Mutations at the interface of a nanobody with an archaeal NifU family protein

The target is a SUF system NifU family Fe-S cluster assembly protein from Archaea, possibly a single domain of it, and the binder is a 113-residue nanobody (VHH).

Target sequence: MNQETHPSLVNPLILKNQIGEDLSETEEIYKENIIDHYKHPHNKGEIEHTTSHRELNTSCGDELTIYLNINNNIIENISFTGHGCAISQASVSMLTDKLKGMSVEQAQQISQEDILNLLGIPISYVRMKCALLSLKTVQGALC

Starting design: QVQLQESGGGLVQPGGSLRLSCAASGTLVRDVSMGWYRQAPGKERELVASIAFADITDYAESVEGRFTISRDNVKNTLYLQMNSLKPEDTAMYYCRDITSGSWGQGTQVTVSS

Here is the predicted structure of the unmutated complex.
């Protein structure tokens, strides 16, 4: 599968295959939020930063780099670059919004379950590494 | 246009308790990192407690075990429960939306015998 598909050229059928079908009413709201973050990512691009870290997900070919601007142990700004499926890109777009204003110690306490709750839809076993790439990349940037 | 309004300060004896409230508008307290800061006369403003994504909290060492930060997402209000108050806790207390950088006007807490 080509993980380098551009978000701005997203085919609705491709999105349906990546996210799945038969969602509850509540899960449909979360699906719409995922699609919005994929089409209109928050915090995408390189910023001035104190540290950065890159991860490659060999299972799906997704790639993320996180850029952190840390001052007095607070994440003052954060951004990402990279490419991947809707799940990985939406995950990092959402997570970077949440990290602004967190201390390093608070950010280090974020769990895999917190990421899955942030996405709000069921994530298949085969998509799990894509969903969690954002967390792995942030954790690497905080080491 | 985030607006933050603190209340609940006052005069209390050592060992007493107070609960501070911060009513928010223009932001949702559930969506951002929120914190309580304090400033004693002649000192720099310092972080006392914060609550962030996934309700992960952090506390200054001087208040840990005595203060509890929380939020009510329905009332859109941030709280600081302050127990076992000491004269050293005397300060102006400020609510902050850490994500946006917005500050409240402050509420005075005075701990004296």
């Amino acid at each position: 599968m080509n993980q380098e598909t551009h978000p701005s050229l997203v085919n609705p059928l491709i999105l349906k295959n990546q996210i799945g079908e038969d969602l509850s009413e509540t899960e449909e709201i979360y699906k719409e939020n995922i699609i919005d973050h994929y089409k209109h990512p928050h915090n995408k691009g390189e910023i001035e930063h104190t540290t950065s870290h890159r991860e490659l997900n060999t299972s799906c070919g997704d790639e993320l780099t996180i850029y952190l601007n840390i001052n007095n142990n607070i994440i003052e700004n954060i951004s990402f670059t990279g490419h991947g499926c809707a799940i990985s890109q939406a995950s990092v777009s959402m997570l970077t919004d949440k990290l602004k204003g967190m201390s390093v110690e608070q950010a280090q306490q974020i769990s895999q379950e917190d990421i899955l709750n942030l996405l709000g839809i069921p994530i298949s076993y085969v998509r799990m590494k894509c969903a969690l790439l954002s967390l792995k990349t942030v954790q690497g940037a905080l080491c | 246009q985030v607006q933050l309004q603190e209340s609940g300060g006052g005069l209390v004896q050592p060992g007493g308790s107070l609960r501070l409230s911060c009513a928010a508008s223009g932001t949702l307290v559930r969506d951002v990192s929120m914190g309580w800061y304090r400033q004693a006369p002649g000192k720099e403003r310092e972080l006392v407690a914060s609550i962030a994504f996934a309700d992960i909290t952090d506390y200054a060492e001087s208040v840990e075990g005595r203060f509890t930060i929380s939020r009510d997402n329905v009332k859109n209000t941030l709280y600081l429960q302050m127990n076992s108050l000491k004269p050293e806790d005397t300060a102006m207390y400020y609510c902050r939306d850490i994500t946006s950088g917005s500050w409240g006007q402050g509420t005075q807490v005075t701990v004296s015998s």

The starting design sits over the target's K100–S103 loop and the helices beside it. In CDR2, F53 lies against target K98, M102, I110, D114 and L118, and A52 touches M102. Binder I56 contacts target Q106, Q109 and I110, with a backbone hydrogen bond to Q106, which also hydrogen-bonds to binder S50 and touches D58. S33 in CDR1 and I98 in CDR3 rest on target G101, and binder T99 hydrogen-bonds to the backbone of target K100.

All structures and changes in binding described here are predictions, not measurements. Numbering is sequential along each chain, not by an antibody scheme. Each design is built on and compared with the template, the best design up to that point.

Design 1. Annotation for S33N+A52G+I98L: predicted to be strongly affinity-enhancing. Where S33 only touches target G101, N33 also reaches M102 and hydrogen-bonds to the backbone of target K98 and K100. G52 gives up alanine's contact with M102 and just grazes Q106, while L98 stays on G101. Binder D58 gains a hydrogen bond to target S103. An amide that pairs with exposed backbone is a plausible source of the gain, although no mutation is isolated. This design becomes the template.

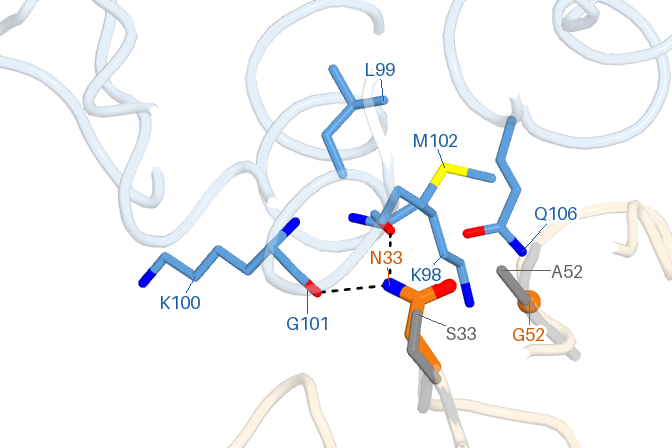
S33N and A52G near target K98, K100, G101 and M102, with old side chains gray, new ones orange and target residues blue. Each close-up shows one of several predicted models, with close polar atoms joined by dashes; the description keeps to bonds found in a majority of the models.

Design 2. For D58T+T99Y, predicted binding moves sharply downward. T58 still touches target Q106 and removes a negative charge near E105, but loses the hydrogen bond to S103. Y99 trades threonine's bond to the K100 backbone for one to target D97, and lies against D97 and K100. The new contacts seem not to repay the lost bonds, and the template stands.

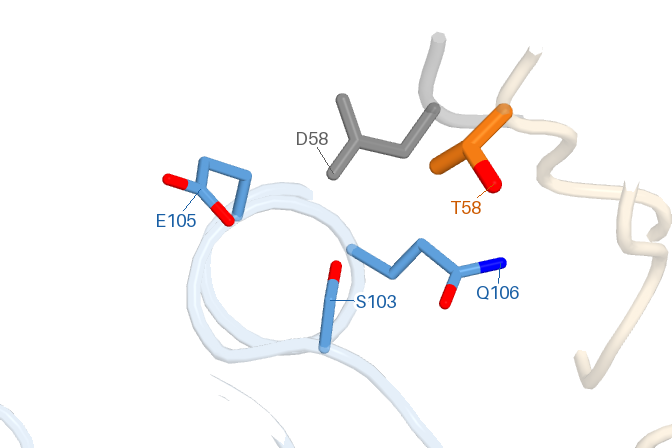
D58T beside target S103, E105 and Q106.

Design 3. The R30G+G52I+D58Q change is predicted to hurt binding severely. No reliable pose emerges, so any explanation rests on the template's contacts. There, R30 in CDR1 has no lasting contact, G52 lies close to target Q106, and D58 bonds to S103. A branched isoleucine may not fit the space at position 52.

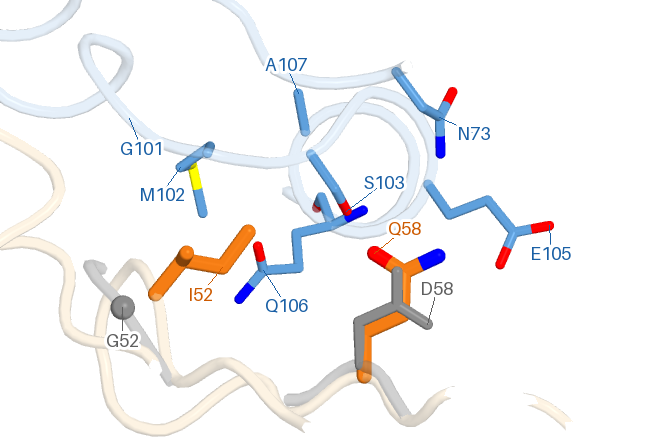
D58Q and G52I laid onto the template's pose, near target M102, S103, E105 and Q106.

Design 4. With S50E+A54F+L98F, the binder likely ranks far below the template, and its placement is uncertain. In the template, S50 bonds to target Q106, A54 touches D114 and L98 rests on G101. All three replacements are larger and may crowd the interface, and glutamate also brings a charge.

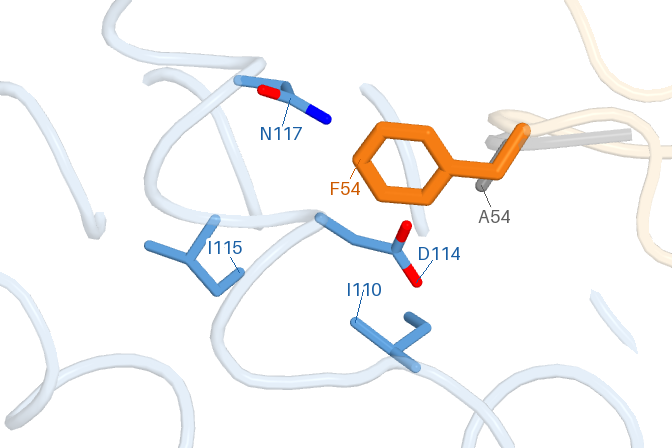
A54F laid onto the template's pose, near target I110, D114 and N117.

Design 5. Annotation for F53V+A54H: predicted to be strongly affinity-reducing. The complex cannot be modelled with confidence. Valine is probably too short to cover the largely nonpolar patch around target M102, I110 and L118 as F53 does, while histidine adds bulk beside D114.

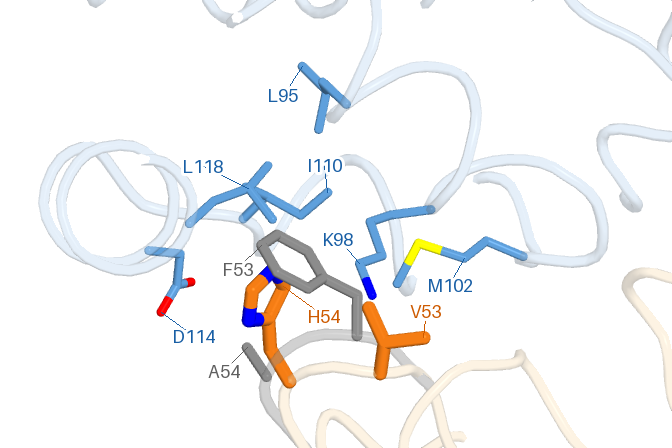
F53V and A54H laid onto the template's pose, near target M102, I110, D114 and L118.

Design 6. For N33R+G52A+L98S, the computed direction of binding is steeply downward, with no dependable pose. Arginine is unlikely to reproduce the short-range bonds from N33 to the target backbone, and it brings a positive charge toward target K98 and K100. Serine offers G101 less surface than leucine. A52 merely restores the starting residue.

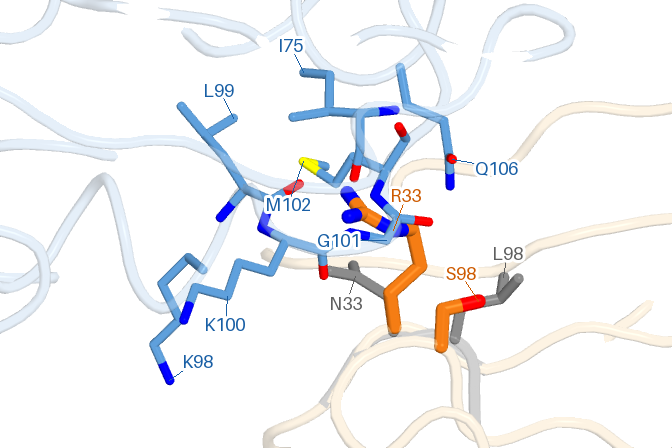
N33R and L98S laid onto the template's pose, near target K98, K100 and G101.

Design 7. The R30K+S50T+D58E change hurts predicted binding. K30, like R30, makes no steady contact, and T50 keeps the hydrogen bond to target Q106. E58 retains aspartate's bond to S103, its contact with Q106 and its closeness to the like-charged E105. These unchanged contacts do not explain the decline, and the template is kept.

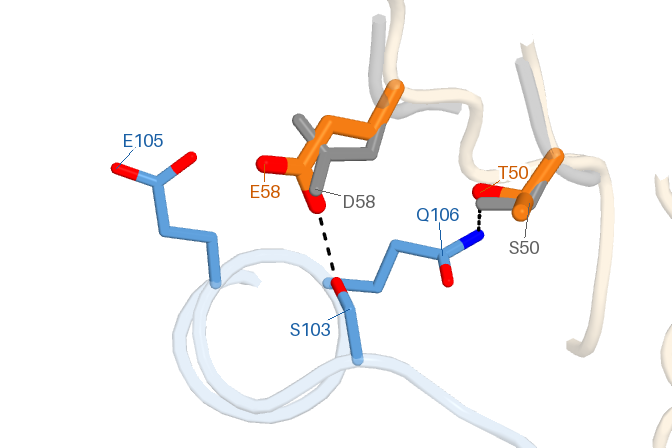
D58E and S50T beside target S103, E105 and Q106.

Design 8. With F53L+I56V+L98V, the binder is expected to rank well below the template. Its pose is unresolved. Each mutation stays hydrophobic but shrinks a contacting side chain: F53 on the nonpolar patch, I56 on target M102, Q106, Q109 and I110, and L98 on G101. This suggests that size and shape matter as well as hydrophobicity.

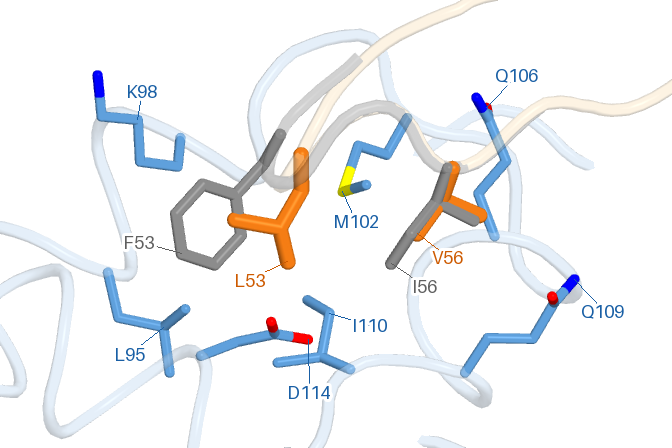
F53L and I56V laid onto the template's pose, near target M102, Q106, Q109 and I110.

Design 9. Annotation for R30L+F53V+A54M: strongly affinity-reducing in the prediction. No trustworthy pose is found. As in design 5, the ring that spans target K98 to L118 is removed while the neighbor of D114 grows, so the two effects cannot be separated. Binder R30 has no stable contact to lose.

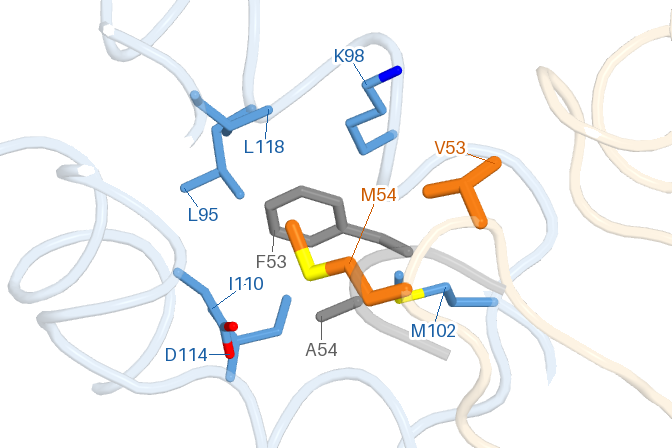
F53V and A54M with target M102, I110, D114 and L118.

Design 10. For D31L+L98D, modelled binding shifts far downward, and the binder has no well-defined position. D31 in CDR1 only brushes target K98, although its charge may complement that lysine. Aspartate at binder position 98 would put a carboxylate where leucine covers G101, probably at a cost in desolvation.

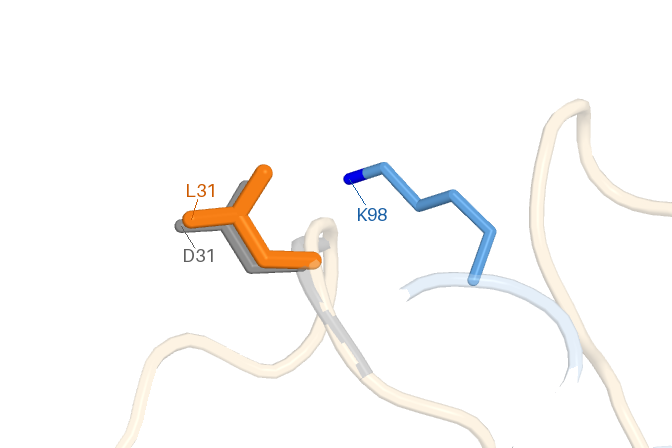
D31L laid onto the template's pose, near target K98.

Design 11. The R30N+N33Y+T99S change is predicted to hurt binding greatly, and the pose is again uncertain. Tyrosine replaces the compact amide bonded to the backbone of target K98 and K100 with a large ring that may not fit. Serine keeps the hydroxyl of T99, another partner of K100, making it a less obvious cause.

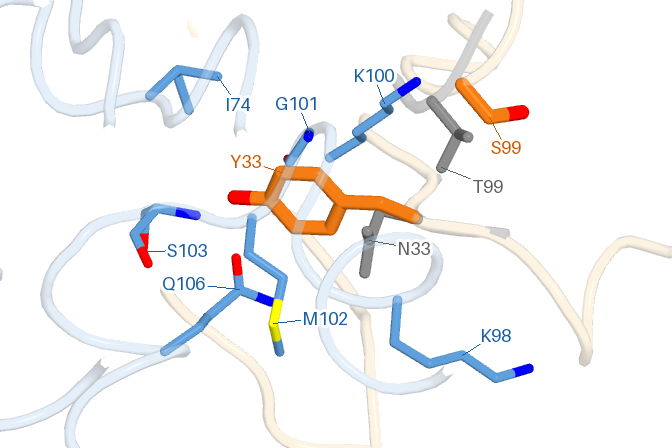
N33Y and T99S laid onto the template's pose, near target K98, K100, G101 and M102.

Design 12. With R30V+S50T, the binder likely ranks above the template. V30 makes no steady contact, just as R30 makes none, and T50 preserves serine's hydrogen bond to target Q106. The contacts therefore leave the gain unexplained. T50 also appears in design 7, which fares worse, so it is no guarantee of improvement. Both mutations pass into the new template, in which binder D58 no longer shows its bond to target S103.

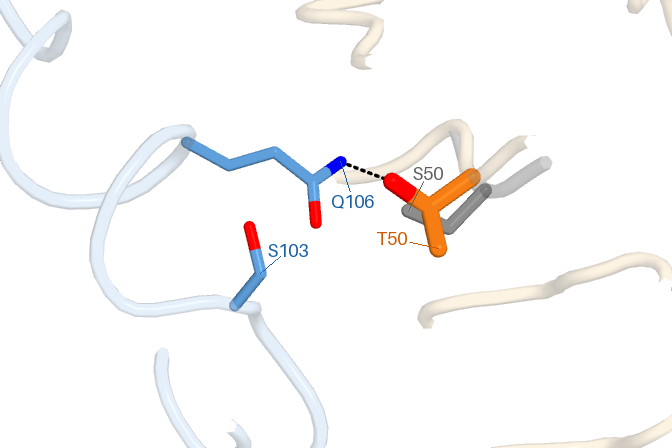
S50T beside target S103 and Q106.

Design 13. Annotation for F53Q+I56H: expected to be strongly affinity-reducing. No convincing pose results. Both of the nonpolar side chains that share target M102 and I110 become polar, which probably suits this surface poorly.

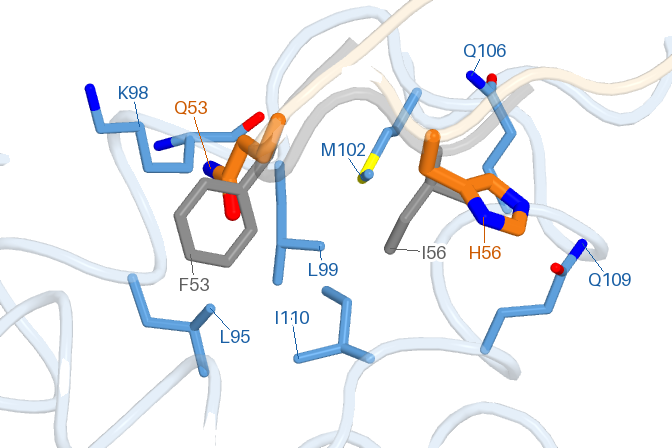
F53Q and I56H laid onto the template's pose, near target M102, Q106, Q109 and I110.

Design 14. For F53W+I56V+D58T, predicted binding falls steeply, and the placement is unreliable. Tryptophan keeps an aromatic ring but may be too large for the site F53 occupies. V56 offers less surface to target Q109 and I110, and T58 alters a contact with Q106. Both also occur in earlier unfavorable designs, so tryptophan cannot be blamed alone.

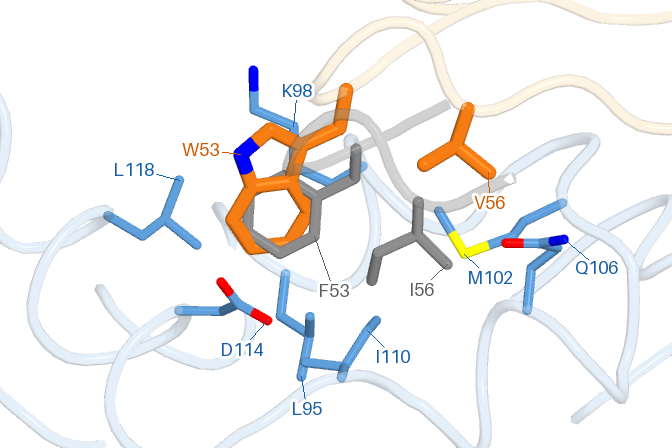
F53W and I56V with target M102, Q106, I110 and L118.

Design 15. The I51Y+A54W+L98V change hurts computed binding severely, leaving the pose undetermined. In the template, I51 scarcely reaches target Q106 and A54 sits against D114. Large rings at both positions may distort CDR2, while valine shortens the side chain resting on G101.

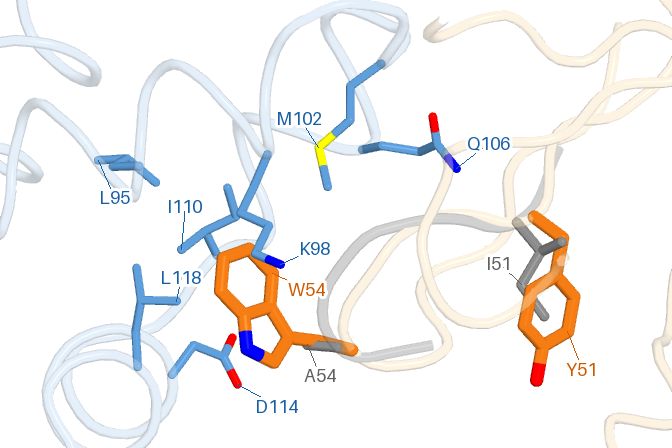
A54W and I51Y laid onto the template's pose, near target Q106, I110 and D114.

The best design overall is design 12, which carries R30V+S33N+S50T+A52G+I98L. It is predicted to bind far better than the starting design, and its interface is modelled with confidence.

Final design: QVQLQESGGGLVQPGGSLRLSCAASGTLVVDVNMGWYRQAPGKERELVATIGFADITDYAESVEGRFTISRDNVKNTLYLQMNSLKPEDTAMYYCRDLTSGSWGQGTQVTVSS

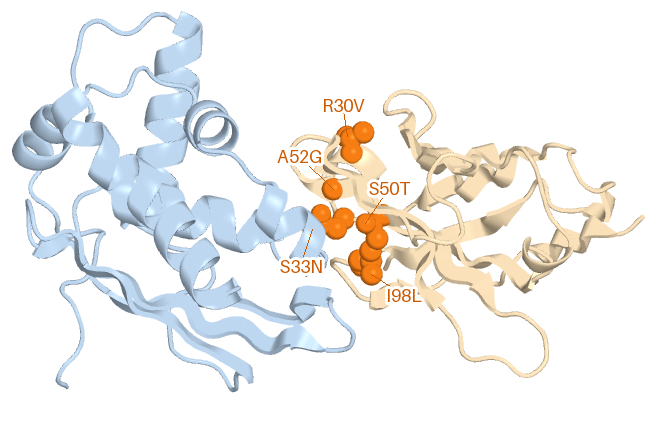
The final complex, with the target pale blue, the binder pale orange and side chains that differ from the start as orange spheres.

Because mutations are always made in groups, preferences at single positions remain inferences. The predictions favor a nonpolar center in CDR2, with binder F53 over target M102, I110 and L118, and I56 alongside it on M102, Q106, Q109 and I110. Around the target's loop, they favor a compact amide at binder position 33 to bond with the backbone, threonine at 99 for K100, and leucine at 98 to cover G101. Near target Q106, they favor a small hydroxyl side chain at binder position 50, glycine at 52 and aspartate at 58, despite the nearby E105. Binder position 30 carries valine but makes no steady contact. The predictions argue against resizing F53, shrinking I56 or L98, making any of these polar, or adding bulk at binder positions 33, 52 and 54.